Tuning a minibinder against an archaeal cupin

The target is a cupin type-2 domain-containing protein from Methanocella arvoryzae.

Target sequence: MSDMMETPIYKGKPPAVHNVDDYRRGLRNRPNESTIEVTAQHKVDLWTIMPGLTMPEHLHPGSECVLLVIDGRGDITIAGQTSDLKKGSLTIIPPHAHHSVRNTGPDPLVILTTQGPGPFETRVEESPGSEKIY

Starting binder sequence: MSRRRREGRRFLRNKLEDEADHLIELAARGDPDLVPLYRQLAAQVERALASGDPELVRLKRRIQRAYADYVERQERRRRR

Predicted starting complex, target first:
């Protein structure tokens, strides 16, 4: 009658163990997003940003984003405040906070991000919200 | 349209395309995780279409086809 589960039964798919390095993919002209997993609570992605590239300013209205630098260097601007990024840098980007990321180094900038909770939405520099152009 | 707005719209489009590629991979594997992903992604694509980016029409068709194919395969499996 113990509820102490030593091997919990996960409803749906069995849990998987990922190697994040399997998701690296450099693109010459834009950042690459490789999605590792999506659940109701988390969207987990690996970003590869080649030298000189930028993840342009954007926000996530309902999700907090944890960002961890796996490799490389650059900087991040969150709500107007810029900080350096290097391997091991970790930050939490609040919901609705504008942010952008630059690769300022000679090697790929590889970043693990997790967002949650859903829905996982991205918004970019916005025009007036009710504007319709046909 | 300003350079910043063009960069942002391109980033969003590319991001949605990357997420569609992931959905298509899930569909090809018969992975039921595509169902919640499809619903979320379809909603984002519809919102982006309302802002007037016509290139997203093709993206919409891609994800709808992948989802429809998955549903047909699951229905065939039930009938077996």
């Amino acid at each position: 009658m113990s509820d102490m589960m030593e091997t919990p039964i996960y409803k749906g798919k069995p849990p998987a163990v990922h190697n994040v390095d399997d998701y690296r993919r450099g693109l010459r002209n834009r950042p690459n997003e490789s999605t590792i997993e999506v659940t109701a609570q988390h969207k987990v992605d690996l970003w590869t940003i080649m030298p000189g590239l930028t993840m342009p300013e954007h926000l996530h209205p309902g999700s907090e984003c944890v960002l961890l630098v796996i490799d490389g260097r650059g900087d991040i601007t969150i709500a107007g405040q810029t900080s350096d990024l290097k391997k091991g840098s970790l930050t939490i980007i609040p919901p609705h906070a504008h942010h952008s990321v630059r690769n300022t180094g000679p090697d790929p900038l590889v970043i693990l991000t997790t967002q949650g909770p859903g829905p996982f939405e991205t918004r970019v520099e916005e025009s007036p919200g009710s504007e319709k152009i046909y | 349209m300003s350079r910043r707005r063009r960069e942002g719209r391109r980033f969003l489009r590319n991001k949605l395309e990357d997420e569609a590629d992931h959905l298509i991979e899930l569909a090809a594997r018969g992975d039921p995780d595509l169902v919640p992903l499809y619903r979320q992604l379809a909603a984002q694509v519809e919102r982006a279409l309302a802002s007037g980016d016509p290139e997203l029409v093709r993206l919409k068709r891609r994800i709808q086809r992948a989802y429809a194919d998955y549903v047909e395969r699951q229905e065939r499996r039930r009938r077996r």

Every structure and binding outcome here is computed from a model, not measured.

Does R9E/L12F improve predicted binding? The binder's R9 only grazes target V124 and S127, while L12 rests against T122 and V124.

Prediction: No, a large regression. The binder sits differently, with E9 forming a salt bridge to target K132 but lying near the acidic E126, and F12 adding H58 and Y134. Charge repulsion or extra bulk may have displaced it.

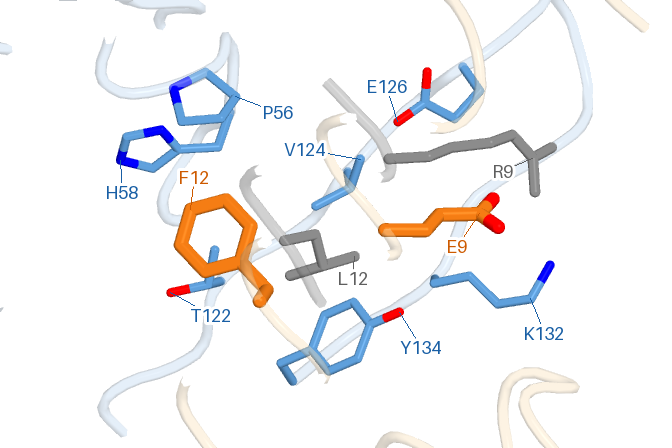
R9E and L12F near target H58, T122, V124, E126, K132 and Y134, with old side chains gray, new ones orange and target residues blue. In every panel, a dashed line is a polar contact in that particular model; some don't hold up in repeat predictions, and the text doesn't count them.

Does F11W/L12F/D31S make the modelled binding tighter? The binder's F11 nestles among target W47, M55, P56 and H58, L12 touches T122 and V124, and D31 pairs with K13.

Prediction: No, it binds worse. W11 additionally reaches target T122 and V124, which F12 also touches, and S31 loses the salt bridge. Two enlarged neighbours may crowd this patch.

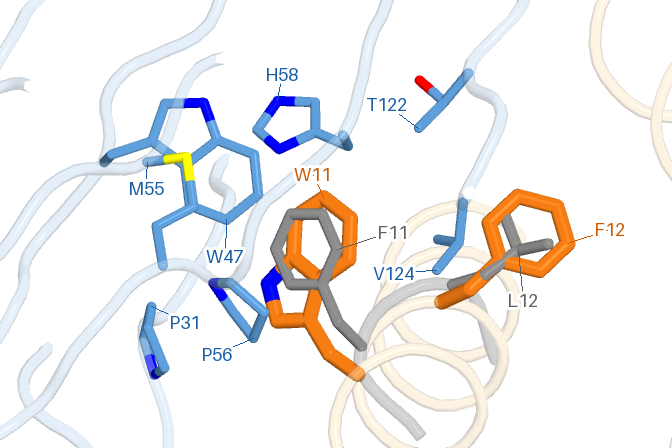
F11W and L12F beside target W47, M55, P56, H58, T122 and V124.

Does D18S/E19K give the target a stronger predicted partner? The binder's D18 and E19 form salt bridges with target R30 and K43, respectively, and both sit near the acidic E33.

Prediction: No, an equivalent one, so it is not kept. The pose shifts, S18 touches target E33, and K19 hydrogen-bonds to the Y134 backbone. Relief from repulsion may offset the lost salt bridges.

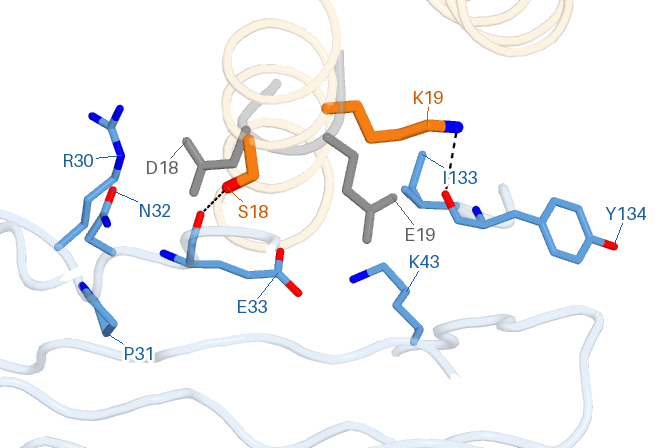
D18S and E19K with target R30, E33, K43 and Y134.

In which direction does R5M/N14W push predicted binding? Binder R5 lies against target E125, and N14 against R30.

Prediction: Upward, and this becomes the best design so far. M5 spreads across target V124, E125 and E126, while W14 covers R30 and P31. Both probably bury more surface, as a flat indole suits arginine and proline, but their contributions cannot be separated.

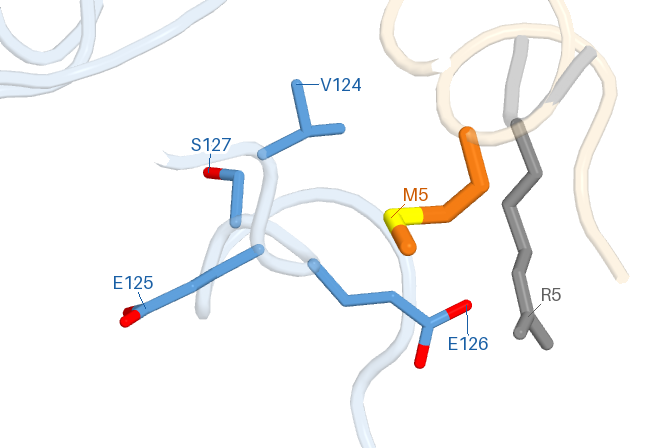
R5M beside target V124, E125, E126 and S127.

What is the model's verdict on K15D/D31H? The binder's K15 forms a salt bridge with target E33, lies against W47 and hydrogen-bonds to T122. Binder D31 pairs with target K13.

Prediction: Strongly detrimental. No reliable pose emerges, so there are no new contacts to read. A short acid facing target E33 would plausibly replace attraction with repulsion, though D31H may contribute.

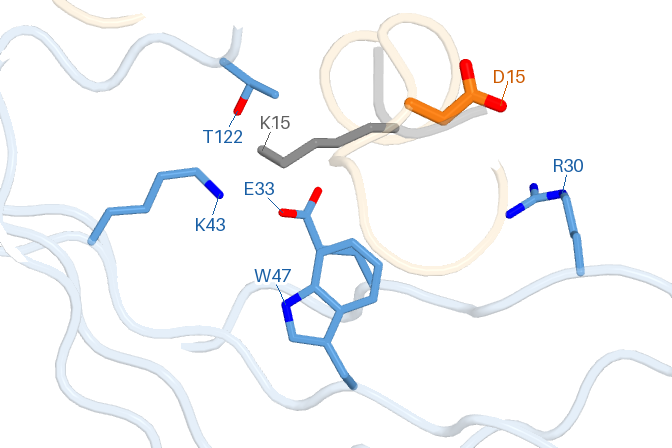
K15D, laid onto the earlier design's pose, near target E33, K43, W47 and T122.

Does L12Y/E19D reduce predicted binding? Binder L12 touches target T122, while E19 leans on E33 and K43 and forms a salt bridge with the latter.

Prediction: Yes, sharply. Y12 touches target T122 and V124, and the shorter D19 keeps the salt bridge but loses its packing. The binder's K15 also loses its hydrogen bond to target T122, perhaps disturbed by the nearby ring.

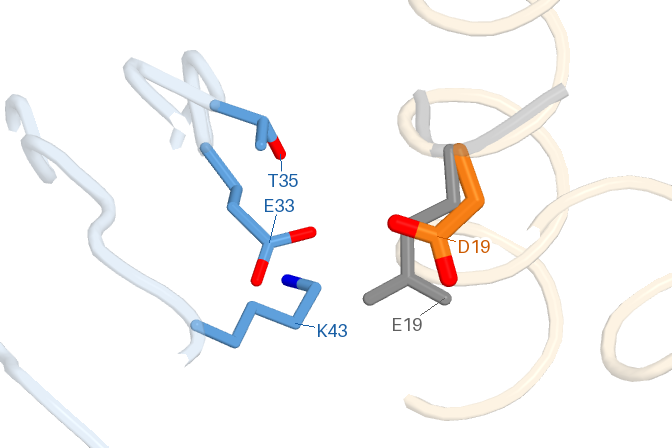
E19D with target E33, T35 and K43.

Is R4M/L12Q/E19Q an improvement in modelled binding? Binder R4 pairs with target E57 and touches S130, L12 meets T122, and E19 pairs with K43.

Prediction: No, a large regression. Q12 hydrogen-bonds to the target's T122 backbone, but M4 merely brushes E57 and Q19 brushes F120. Losing both salt bridges may matter, although the earlier D18S/E19K variant coped without the one to K43.

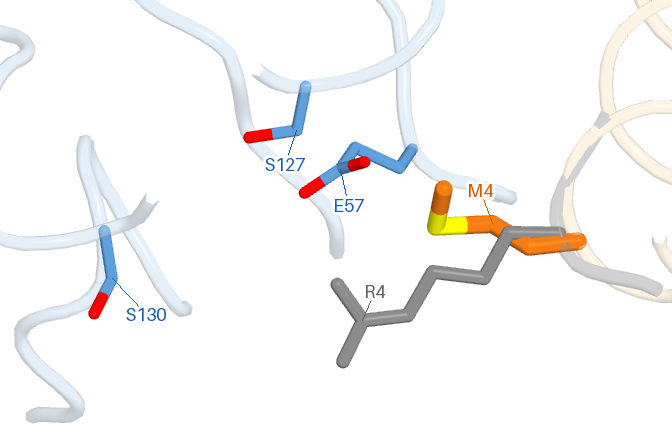
R4M near target E57, S127 and S130.

Does W14N/H22N/Q40R make the binder hold on better in the model? Its W14 covers target R30 and P31, H22 rests on T35, and Q40 touches P119 and hydrogen-bonds to the F120 backbone.

Prediction: No, it binds worse. In a shifted pose, N22 gains hydrogen bonds to target E33 and T35, but N14 gives up P31 and R40 approaches the positive K43. Lost ring packing and repulsion are both plausible costs.

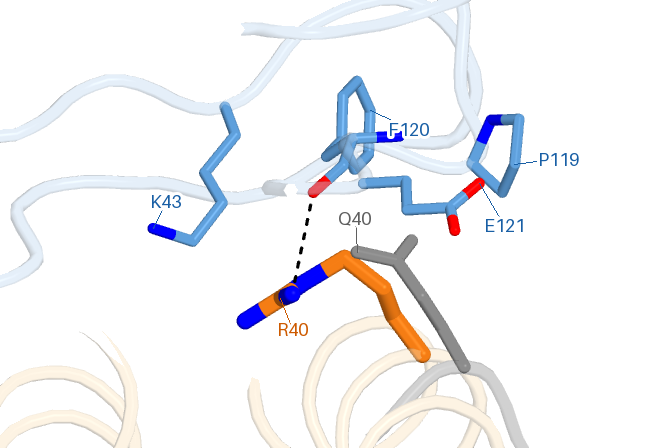
Q40R beside target K43, P119, F120 and E121.

Would E7Y/Q40R make a stronger predicted partner? Binder E7 hardly reaches target P56, and Q40 contacts P119 and the F120 backbone.

Prediction: No, a weaker one. Y7 settles against target T54 and P56, and R40 adds packing on K43 and F120, while binder M5 slips off target V124. The contacts offer no clear explanation, though both variants carrying Q40R fall behind.

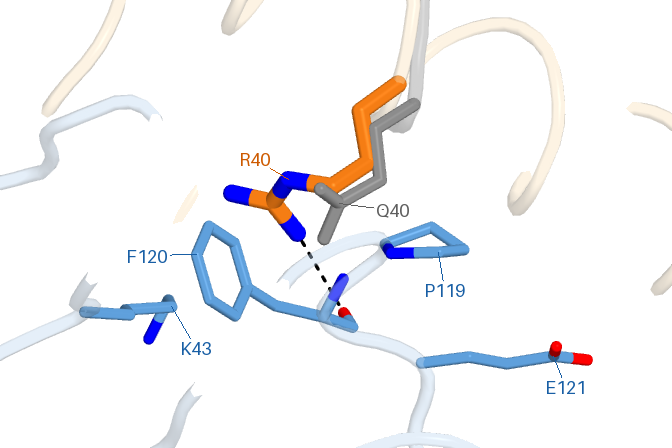
Q40R with target K43, P119, F120 and E121.

Which way does R4K/G30K/V57E move predicted binding? The binder's R4 pairs with target E57 and touches S130, while its G30 and V57 make no lasting contact.

Prediction: Upward, and all three substitutions carry forward. The pose shifts, K4 keeps the salt bridge, and K30 forms another with target E37. That new pair is a plausible source of the gain, especially as the binder's new E57 lies near the like-charged target E121 and E126.

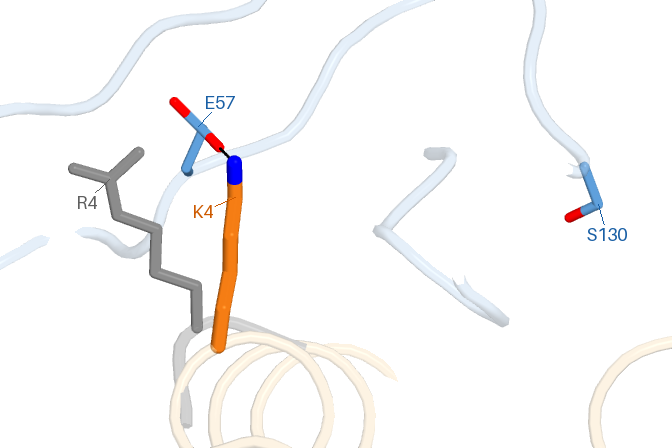
R4K near target E57 and S130.

How does the model judge K15F/H22R? Binder K15 pairs with target E33 and lies against W47 and T122. Binder H22 now packs against and hydrogen-bonds to target E33 and T35.

Prediction: Strongly detrimental, with no dependable pose. Phenylalanine cannot replace lysine's charge, and arginine may be too long for the space beside target T35. Either could be responsible.

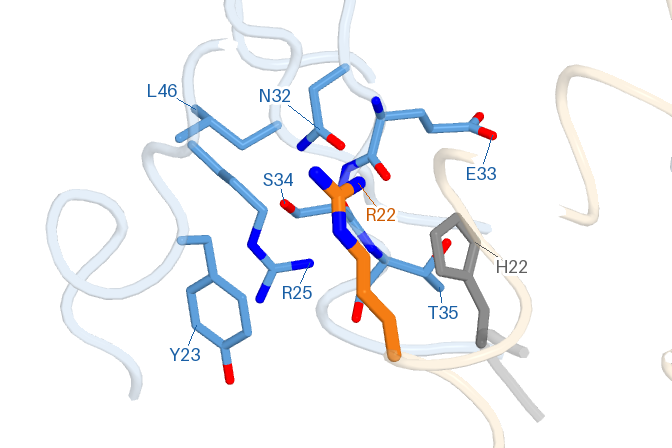
H22R, laid onto the earlier design's pose, near target E33, S34 and T35.

Does M5Q/K15R weaken predicted binding? Binder M5 runs along target E125 through P128, and K15 contacts E33, W47 and T122.

Prediction: Yes, greatly. Q5 scarcely touches its stretch of the target. R15 keeps the E33 salt bridge and adds bonds to target D45 and Q115, but the pose shifts and binder H22 loses its hydrogen bonds to target E33 and T35. Positive charge alone may not suffice at position 15, though the lost methionine packing clouds that inference.

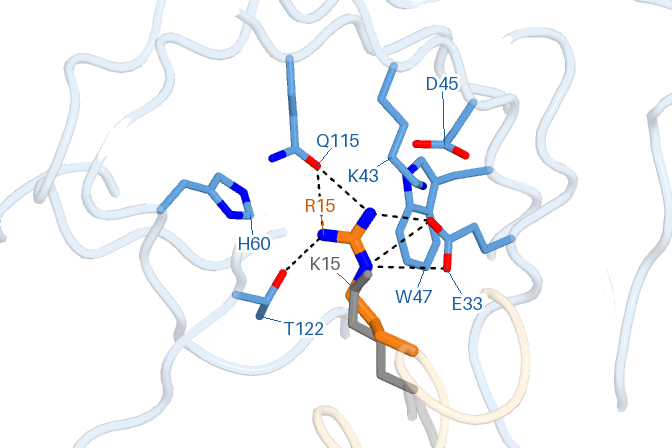
K15R among target E33, K43, D45, W47, Q115 and T122.

Does R9L/K60M improve computed binding? Binder R9 just skims target V124. From the binder's third helix, K60 forms a salt bridge with target E121 and hydrogen-bonds to the T122 backbone.

Prediction: No, a large regression, and the model cannot place the binder with confidence. Methionine can make neither of lysine's polar bonds, a likely cost. Yet both variants replacing R9 fare badly, so it may matter more than its contacts suggest.

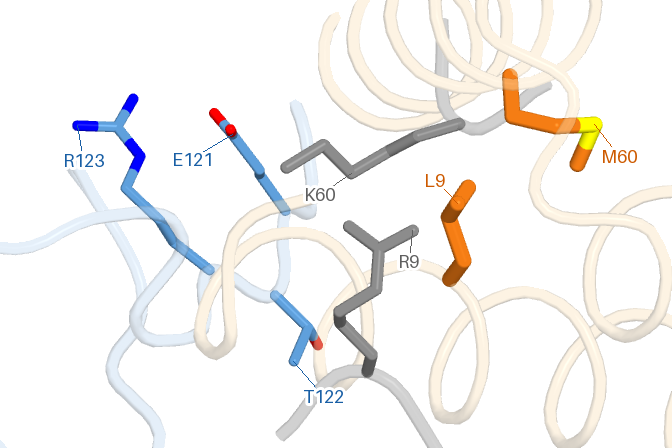
K60M and R9L, laid onto the earlier design's pose, with target E121, T122 and R123.

Does D18E/H22Q tighten the predicted interaction? Binder D18 pairs with target R30, and H22 hydrogen-bonds to T35 and the E33 backbone.

Prediction: No, it binds much worse. Q22 keeps hydrogen bonds to both residues, but E18 loses the salt bridge, the pose shifts, and binder W14 leaves target P31. As D18S was tolerated alongside E19K, awkward side-chain length may matter more than the missing bridge.

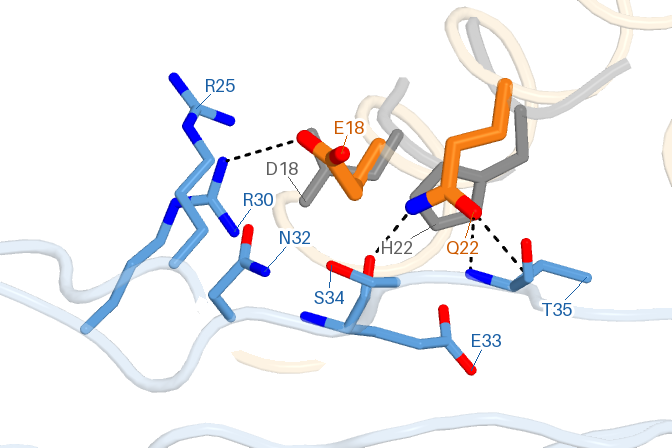
H22Q and D18E near target R30, E33, S34 and T35.

Does the target get a stronger modelled partner from G8L/H22N/K60Q? Binder G8 is barely in reach of target V124, H22 bonds to E33 and T35, and K60 to E121 and T122.

Prediction: No, a far weaker one. L8 meets target V124 and N22 preserves hydrogen bonding, but Q60 has no stable contact. The shifted binder also loses its F11 packing on target W47 and its K30 bridge to target E37. Added bulk at position 8 or the missing lysine could explain this.

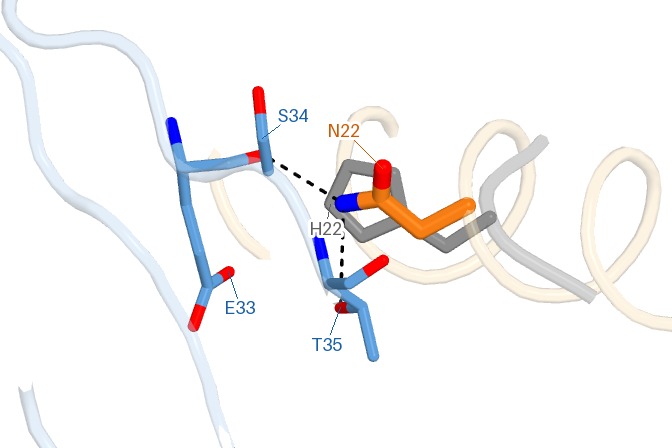
H22N beside target E33, S34 and T35.

Where does M5R/W14N/K60Y take predicted binding? Binder M5 lines target E125 through P128, W14 covers R30, P31 and W47, and K60 holds E121 and T122.

Prediction: Downward. The pose shifts, R5 only grazes target E125 and E126, N14 retains just R30, and Y60 makes no consistent contact. All three give up packing, which probably outweighs any attraction between arginine and the acidic loop.

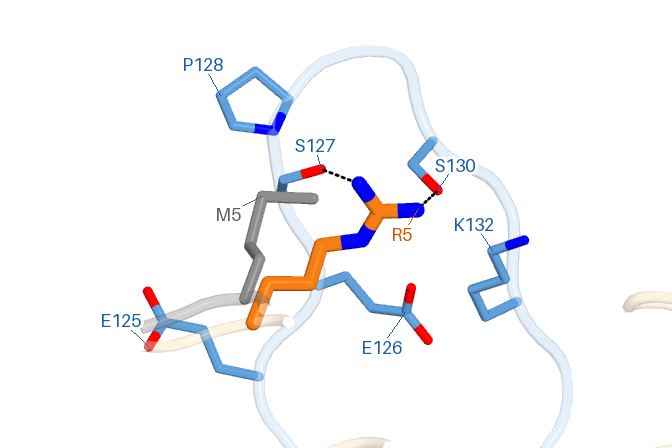
M5R near target E125, E126, S127 and P128.

What is the computed verdict on H22S? The binder's H22 sits against target E33 and T35, hydrogen-bonding to both.

Prediction: Beneficial, and the substitution is kept. S22 touches target T35 and hydrogen-bonds to its backbone. Binder E17 gains a salt bridge to target R30, and binder D18 regains its bond to the target's E33 backbone. This lone substitution earns the credit, perhaps because serine lets the helix settle more snugly against the strand.

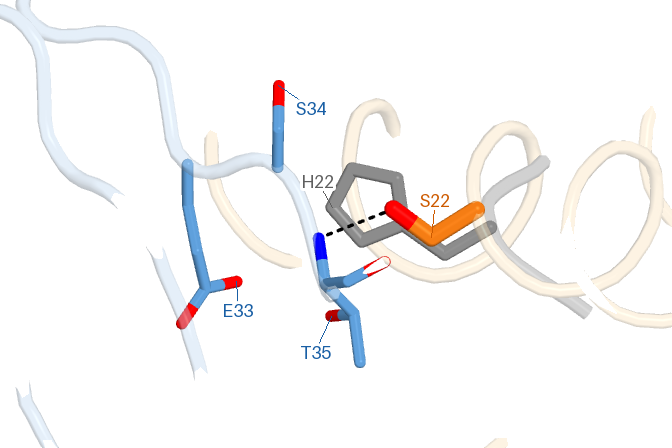
H22S beside target E33, S34 and T35.

The best design overall combines R4K/R5M/N14W/H22S/G30K/V57E. It is predicted to bind far better than the starting design, with a confidently modelled interface.

Final binder sequence: MSRKMREGRRFLRWKLEDEADSLIELAARKDPDLVPLYRQLAAQVERALASGDPELERLKRRIQRAYADYVERQERRRRR

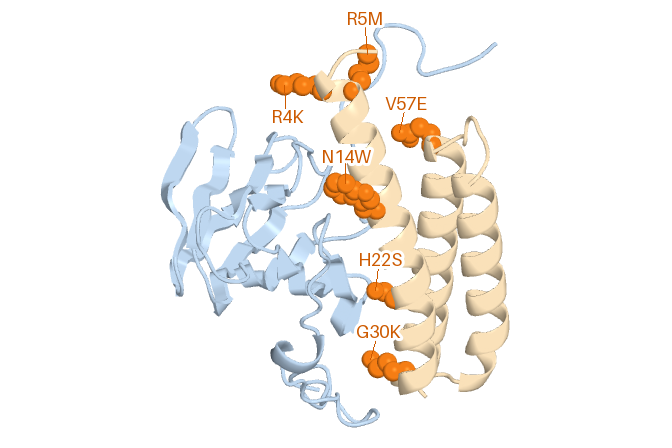
The whole final complex, with the target pale blue, the binder pale orange and side chains that differ from the start as orange spheres.

So what does this target want? The predictions favor a first helix with well-fitted nonpolar side chains: methionine at binder position 5 along target E125 to P128, phenylalanine at 11 among W47, M55, P56 and H58, and tryptophan at 14 over R30 and P31. On the binder's third helix, Y67, Y70 and V71 gather around target V38, though none was varied.

Around that packing, they favor lysines at binder positions 4, 15, 30 and 60, facing target E57, E33, E37 and E121, respectively. Binder acids at 17 and 18 meet target R30, and one at 19 meets K43, though 18 and 19 tolerated being changed together. The clearest single lesson is a small serine at binder position 22, beside target T35.

The predictions discourage replacing the binder's R9, L12, K15 or K60, undoing its M5 and W14, lengthening D18, or putting arginine at 40. Those warnings come from combined substitutions, so each is tentative, but they suggest that extra contacts help little when they disturb the fit elsewhere.